A proline in a loop of the target, an HD domain-containing protein from Gammaproteobacteria, is the landmark of this site: several side chains of a 112-residue nanobody gather around it, and a helix runs alongside. Every structure and binding outcome here comes from computation, with no experiment behind it.

Target sequence: MNQTTPPVLLSTEERQAVLEHTTGCFALPPHSPHGPDHWHRVRHNGLLLAETTGANPRVIELFAFFHDSCRETDGWDIEHGPRGADLALAAFTKGRLPASQAELDLLVVACQGHTVERSHADPTIATCWDADRLDLPRVGITVNPDYLCTTAARDPQVIAAAEARAKSREPRFPE

Starting nanobody: EVQLVESGGGLVQAGGSLRLSCVASGITISTYSFAWYRQPPGNERDWVATISVRKTNYADSVKGRFTVSRDNAKNTLYLQMNSLEPEDTATYYCWDNLSRIWGQGTLVTVSS

Predicted starting complex, target first:
Amino acid sequence: MNQTTPPVLLSTEERQAVLEHTTGCFALPPHSPHGPDHWHRVRHNGLLLAETTGANPRVIELFAFFHDSCRETDGWDIEHGPRGADLALAAFTKGRLPASQAELDLLVVACQGHTVERSHADPTIATCWDADRLDLPRVGITVNPDYLCTTAARDPQVIAAAEARAKSREPRFPE
Amino acid sequence: EVQLVESGGGLVQAGGSLRLSCVASGITISTYSFAWYRQPPGNERDWVATISVRKTNYADSVKGRFTVSRDNAKNTLYLQMNSLEPEDTATYYCWDNLSRIWGQGTLVTVSS
């Protein structure tokens, strides 16, 4: 099999389809701190980190869109990671997830563990979790470098830029 | 191009009912998440309800009085508002979560 191209970003069509699916399932207020604005910042953070961590950028984007898509509350929701993973698995089983089996396996672990696990040896999973943790300032939490998995995420300039994005708000009304 | 057009607002007495419509074009409503928001005079927009493909959630202030539904054949989202109170006075907007756009809004005035 001549698979000579390394993993690349979702195509525009693939990304649109994934976003249609995950936003279609998201039932909290659209502007909740766990909603699509957060997903896009996680994607942005993860793609920046992947430049040095070697993380699979396709899995980064899928994680960003799935990890919080099945939240039932903005409060304590210990099962939302597993529910996001289940949504991704269901999409894969129906032939509608743009991922290989290996990419699905990484995505499932990343979603299941993103709130309960501290670190992971796999650079893609570790990058996913740091991408999410870099967005903590959106809810008033200062990023503690000791709780980040990757050297790339601990860079003070990376943390400061992510904090600025997290505290920046999209207009809630038409501009 | 996606457009959302709200209608059905007007003046109604407290205790009354009103049904708002949000007609979508450029998008199929059956597979997406949509929300109603409202902006009381002089205030910021507040979330009212979200309808996703799996479930509908409501703000505590409207639970039991407001119901969101879809008519896929007309590509239209509805907000049925019952037992209206003066505090429900606002411009009501629908929101498309995927394209991240607002409609132009429809004014509801509830008189005491």

Numbering is sequential along each chain, not by an antibody scheme. That proline is the target's Pro30, and the binder's Ala35, Tyr37, Trp95 and Asn97 all lie against it. The binder's CDR2 follows the target from Gly24 to Leu28, while CDR1 and CDR3 both reach the helix at the target's Glu20. Each design is built on, and compared with, the best so far, which I call the working design.

## Design 1: N97Y

The N97Y variant is predicted to bind the target far worse than the start. Asn97, in CDR3, rests against the target's Pro30 and Pro36. With tyrosine there, the complex has no reliable pose. Aromatic rings often pair well with proline, but this spot may lack the room.

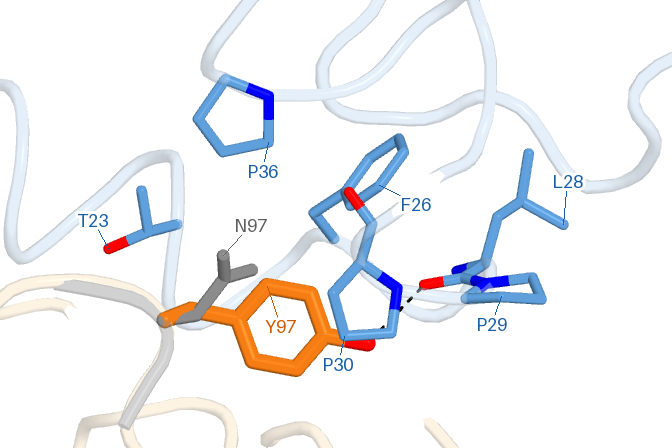
N97Y beside the target's Pro30 and Pro36, with the old side chain gray, the new one orange and target residues blue. Dashes in these pictures mark polar contacts in a single prediction; the description keeps to bonds found in a majority of the models.

## Design 2: W95Q

In the model, W95Q looks like a much poorer binder. Trp95 of CDR3 lies against the target's Pro30 and His31, and the glutamine variant cannot be placed with confidence. A flexible amide is presumably a poor substitute for a broad, flat indole against those two rings.

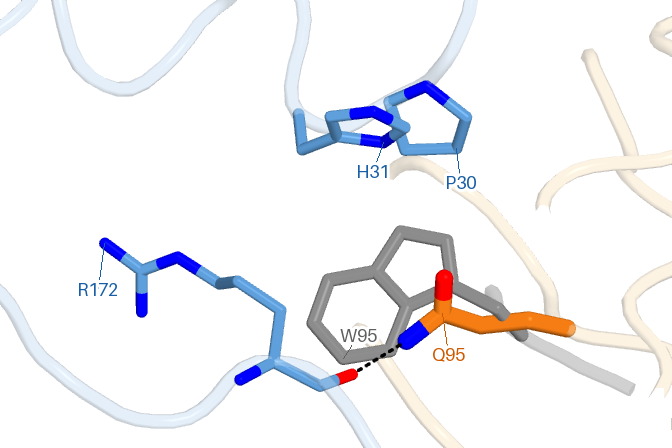
W95Q with the target's Pro30, His31 and Arg172.

## Design 3: Y32V+S33T

Carrying Y32V+S33T, the binder is expected to be far weaker. In CDR1, Tyr32 touches and hydrogen-bonds to the target's Glu20, while Ser33 sits on the target's Gly24 and bonds to the Phe26 backbone. Valine cannot make tyrosine's hydrogen bond, and threonine adds a branch, but no dependable pose emerges to separate the effects.

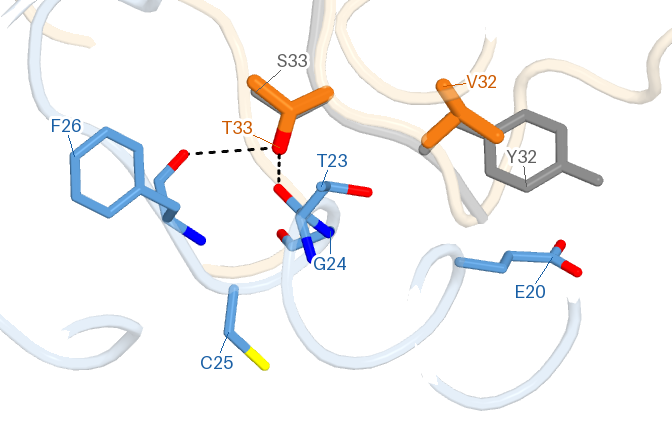
Y32V+S33T near the target's Glu20, Gly24 and Phe26.

## Design 4: S33A+L98F

S33A+L98F is a predicted gain for binding. Ala33 keeps the contact with the target's Gly24 and gives up the hydrogen bond to Phe26. In CDR3, Phe98 covers the target's Leu19 and Glu20, as leucine did, and also reaches Gln16. Wider coverage of the helix could explain the gain, though this design alone cannot apportion credit. Both changes enter the working design.

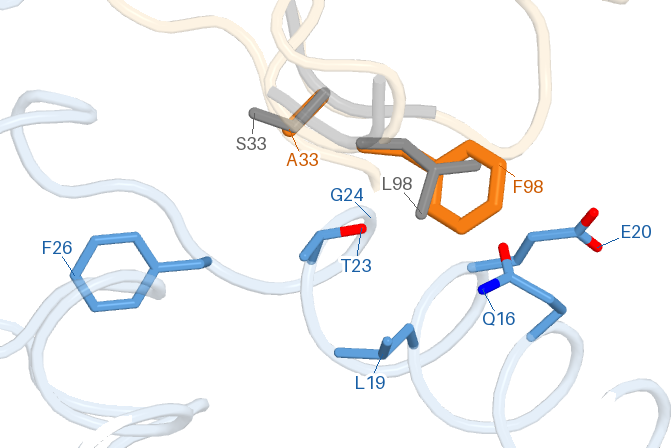
S33A+L98F with the target's Gln16, Leu19, Glu20, Gly24 and Phe26.

## Design 5: R54I+F98L

R54I+F98L leaves the binder much weaker in the prediction. In the working design, Arg54 of CDR2 leans on the target's Cys25 and Cys70, close to the like-charged Arg83. Isoleucine removes that potential repulsion but only grazes Cys25, and Leu98 no longer reaches the target's Gln16. Both positions lose contact, so either could be responsible.

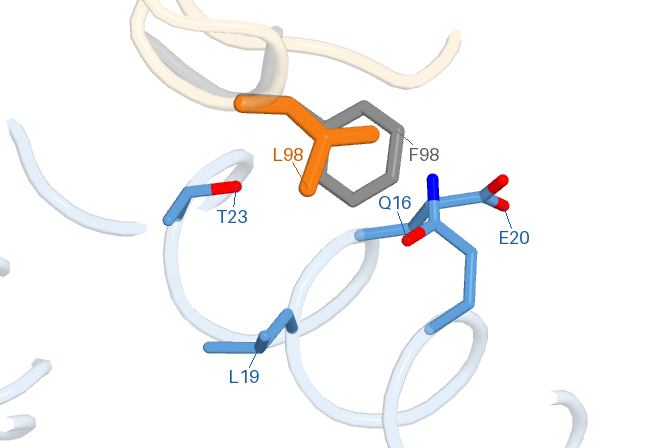
The F98L change against the target's Gln16, Leu19 and Glu20.

## Design 6: F98H

The F98H variant binds far worse, by the computation. Of phenylalanine's three partners on the target, histidine keeps only Glu20. The binder's Ser52 picks up a hydrogen bond to the target's Cys25 backbone, without rescuing the design. A smaller, more polar ring seems ill suited to covering the target's hydrophobic Leu19.

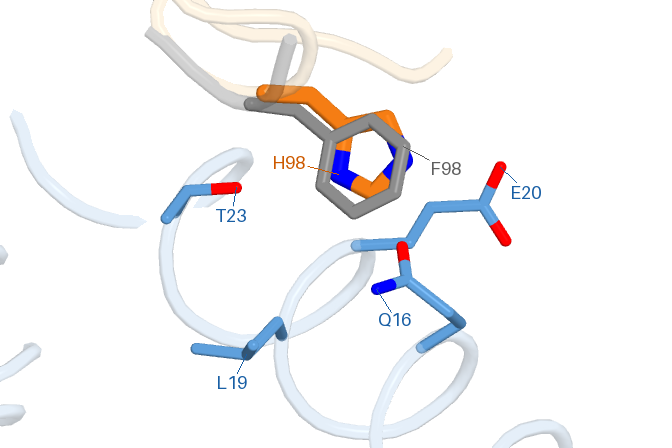
F98H beside the target's Gln16, Leu19 and Glu20.

## Design 7: F98G

As modelled, F98G looks like a far weaker binder than the working design. Glycine abandons the target's Gln16, Leu19 and Glu20 and merely brushes Thr23, which the binder's Asn97 now also meets. The lost packing is the likely cause, perhaps compounded by a floppier CDR3.

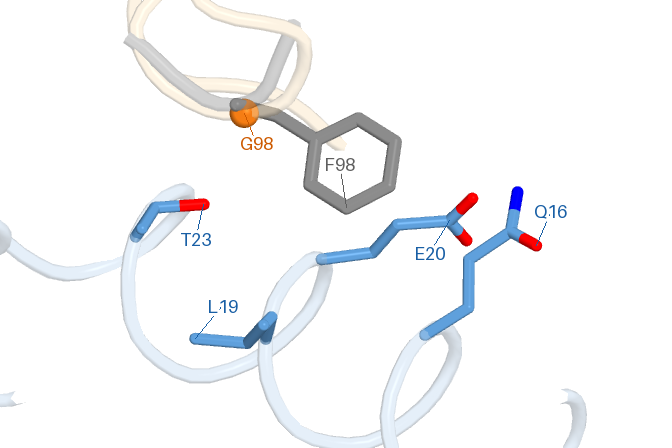
F98G with the target's Gln16, Leu19, Glu20 and Thr23.

## Design 8: S52T

With S52T, the binder is predicted to hold the target far less well. Ser52 of CDR2 nestles against the target's Cys25 and Ala27. Threonine keeps the hydroxyl and adds just one methyl group, yet no convincing pose results. I read that as a very tight fit.

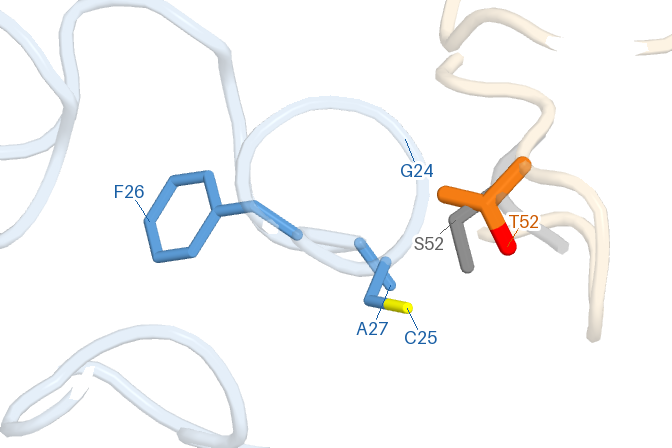
S52T alongside the target's Gly24 to Ala27.

## Design 9: N57Q+F98L

N57Q+F98L is a large computed loss for binding. Asn57 of CDR2 hydrogen-bonds to the backbone of the target's Ala27. Glutamine, one carbon longer, loses that bond and only skims the target's Ala27, Leu28 and Glu72. Leu98 again gives up Gln16 on the target helix, so the amide's length cannot take all the blame.

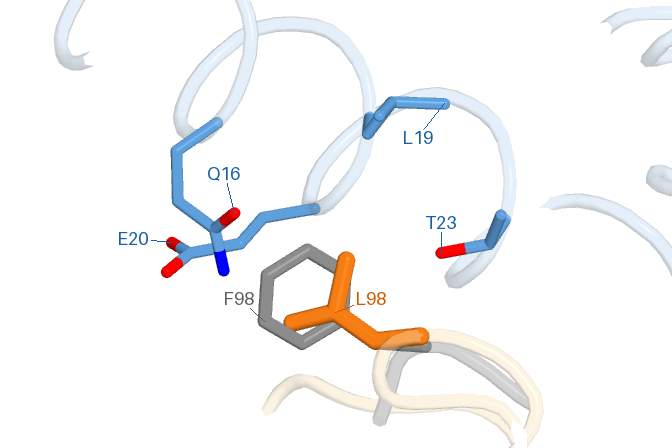
The F98L change near the target's Gln16, Leu19, Glu20 and Thr23.

## Design 10: S52K+R54S

S52K+R54S is expected to leave the binder far weaker. These CDR2 changes put a long, charged chain where serine met the target's Cys25 and Ala27, and remove the arginine that lay on Cys25 and Cys70. There is no trustworthy pose to inspect, though the threonine result makes me suspect crowding at 52.

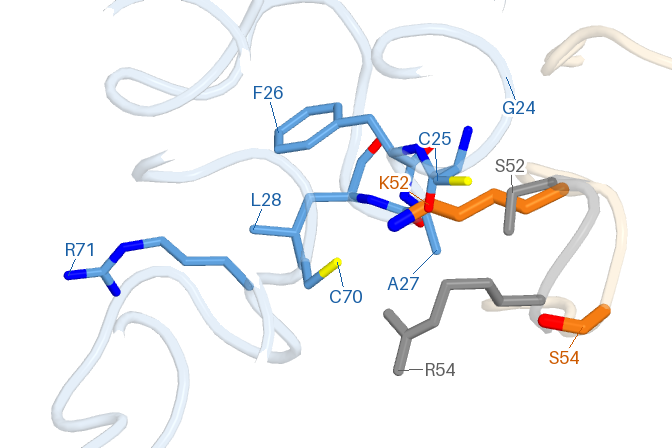
S52K+R54S laid onto the earlier design's pose, near the target's Cys25, Ala27 and Cys70.

## Design 11: R54S

The R54S variant is predicted to bind about as well as the working design, which stays unchanged. Serine makes no lasting contact with the target, so arginine's packing on Cys25 and Cys70 appears dispensable, or is offset by its closeness to the target's Arg83. This points to Lys52 as the trouble in the previous pair.

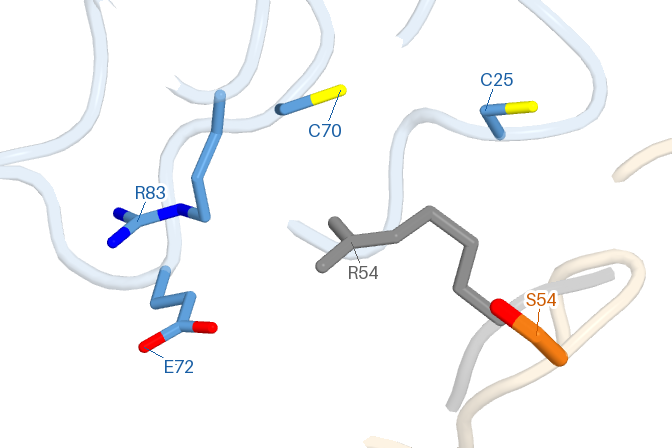
R54S with the target's Cys25, Cys70, Glu72 and Arg83.

## Design 12: A33S+S52D

The A33S+S52D variant looks like a much worse binder in the model. It restores the starting serine beside the target's Gly24 and introduces a carboxylate next to the target's Cys25 and Ala27. The pose becomes uncertain. Since the starting design docks with Ser33, aspartate is the likelier cause.

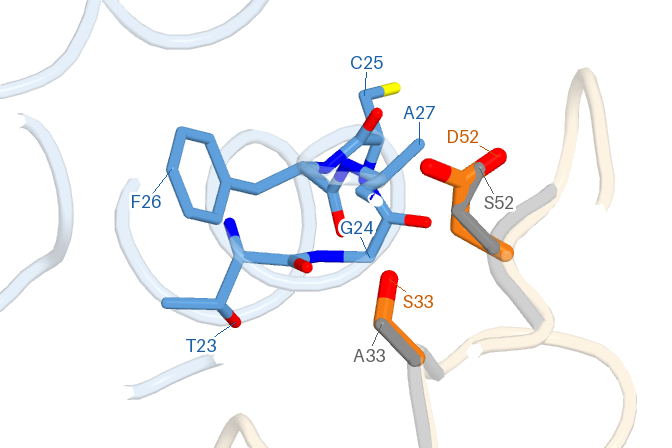
A33S+S52D laid onto the earlier design's pose, near the target's Gly24, Cys25 and Ala27.

## Design 13: S52D

Carrying S52D alone, the binder is again predicted to be far weaker. Aspartate is thus enough to unsettle the pose that has serine against the target's Cys25 and Ala27. Neutral, positive and negative replacements have now all fared badly at 52. Each is larger than serine, which suggests that space is the limit.

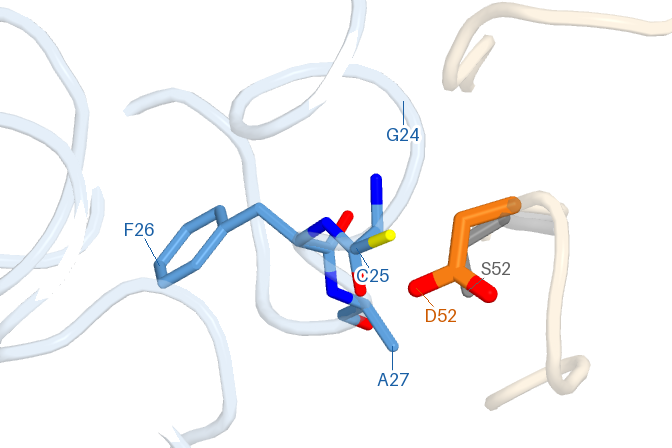
S52D laid onto the earlier design's pose, beside the target's Gly24 to Ala27.

## Design 14: F98L

F98L is a predicted loss for binding, though a more moderate one. Leucine retains the target's Leu19 and Glu20 but misses Gln16. This isolates a real contribution from phenylalanine within the model, plausibly its wider hydrophobic face. The pairs combining F98L with R54I or N57Q fell further, so those changes probably carried costs of their own.

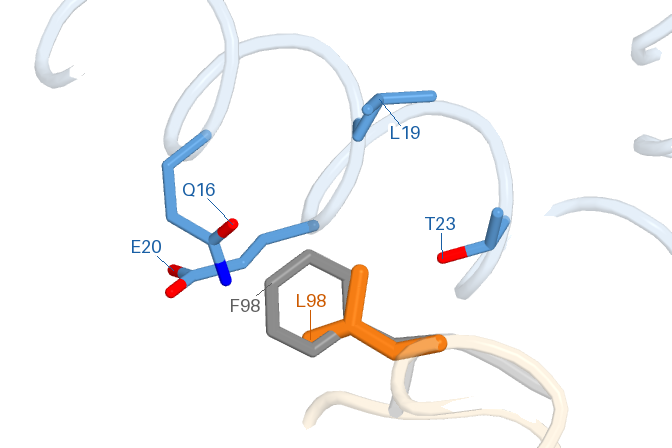
F98L on its own, against the target's Gln16, Leu19 and Glu20.

## Design 15: A33T

A33T leaves the binder much weaker, as computed. Alanine's methyl sits against the target's Gly24, and with threonine the binder finds no settled pose. Glycine lets a partner come very close, which may leave no space for a branched side chain. Thr33 could likewise account for the result with Y32V+S33T.

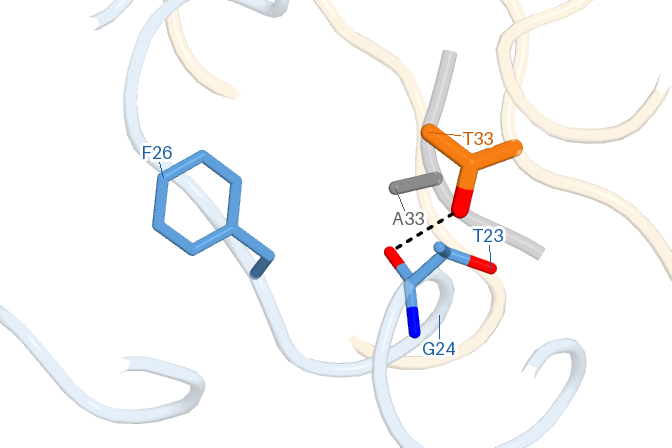
A33T near the target's Thr23, Gly24 and Phe26.

## Design 16: V53R

The V53R variant is expected to bind about equally well, and the working design keeps valine. Val53 of CDR2 touches the target's Gly24 and Cys25 and makes a backbone-to-backbone hydrogen bond with Gly24. Arginine keeps that bond and the Gly24 contact, trading Cys25 for packing and hydrogen bonds at the target's His21, including its backbone. The trade apparently evens out, and the shared backbone bond may matter more than either side chain.

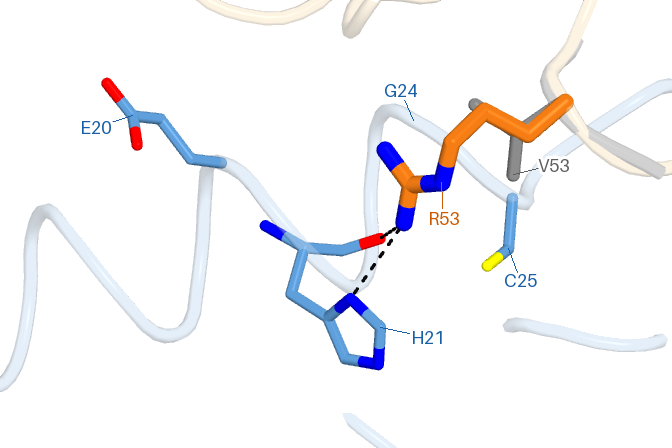
V53R with the target's His21, Gly24 and Cys25.

## Design 17: A33Q

In the prediction, A33Q looks like a far poorer binder. Glutamine exchanges alanine's contact with the target's Gly24 for hydrogen bonds to the Phe26 and Leu28 backbone. The binder's Trp95 and Asn97 also gain contacts, with the target's Pro174 and Thr23 respectively. But the binder's Thr50 and Ser52 both come off the target's Ala27, and Thr50 loses its own bond to Leu28. The longer side chain seems to win its bonds by displacing CDR2.

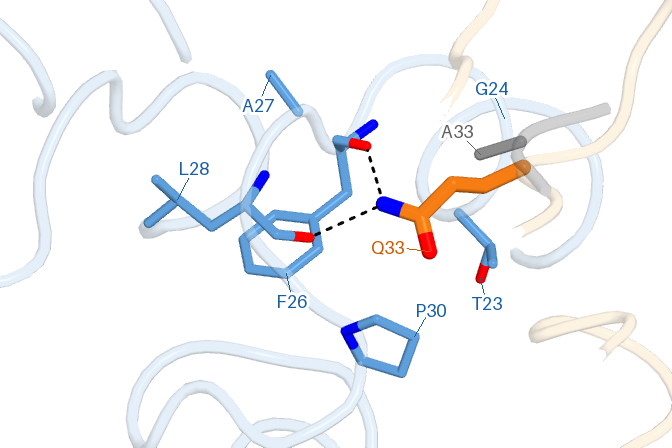
A33Q among the target's Gly24, Phe26, Ala27 and Leu28.

## Design 18: Y32R

Carrying Y32R, the binder is predicted to be stronger than the working design. Arginine lies against the target's Glu20, as tyrosine did, but replaces the neutral hydrogen bond with a salt bridge. Pairing that carboxylate with a positive charge while keeping the packing is the likely benefit. The change is kept.

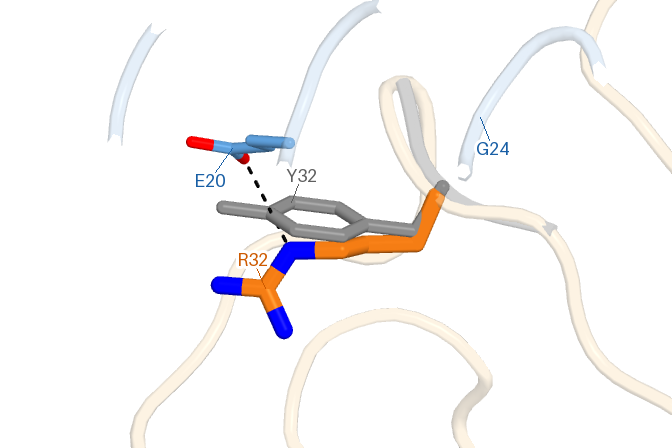
Y32R with the target's Glu20 and Gly24.

## What the target wants

The best design overall carries Y32R+S33A+L98F. Its modelled interface is confident, and it is predicted to bind far better than the start.

Final nanobody: EVQLVESGGGLVQAGGSLRLSCVASGITISTRAFAWYRQPPGNERDWVATISVRKTNYADSVKGRFTVSRDNAKNTLYLQMNSLEPEDTATYYCWDNFSRIWGQGTLVTVSS

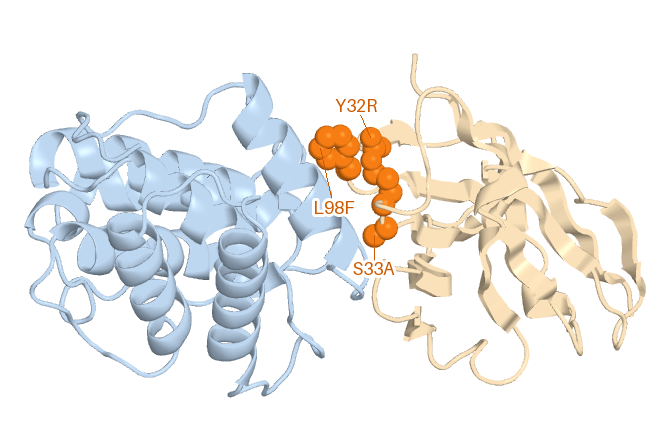
The whole final complex, with the target pale blue, the binder pale orange and side chains that differ from the start as orange spheres.

On the target's helix, the predictions favor a positive charge and a broad hydrophobic ring. The binder's Arg32 pairs with Glu20, which also takes a hydrogen bond from the binder's Thr31, and Phe98 spans the target's Gln16, Leu19 and Glu20. Leucine at 98 is predicted to bind less well, and histidine or glycine much less.

Around the target's Pro30 and His31, they favor keeping the binder's large Trp95 and compact Asn97. The binder's Tyr37 and Trp102 on His31, and its Arg100 salt bridge to the target's Asp37, are present at both start and finish, but were never varied.

Along the target's Gly24 to Leu28, the predictions favor small side chains and a close approach to the backbone: alanine at binder position 33, serine at 52, and the hydrogen bonds from Thr50, Val53 and Asn57. Positions 53 and 54 have some latitude, accepting arginine and serine respectively. The main thing to avoid is extra bulk at 33, 52 or 97, where every enlargement tried comes with a large predicted loss, even one that adds hydrogen bonds.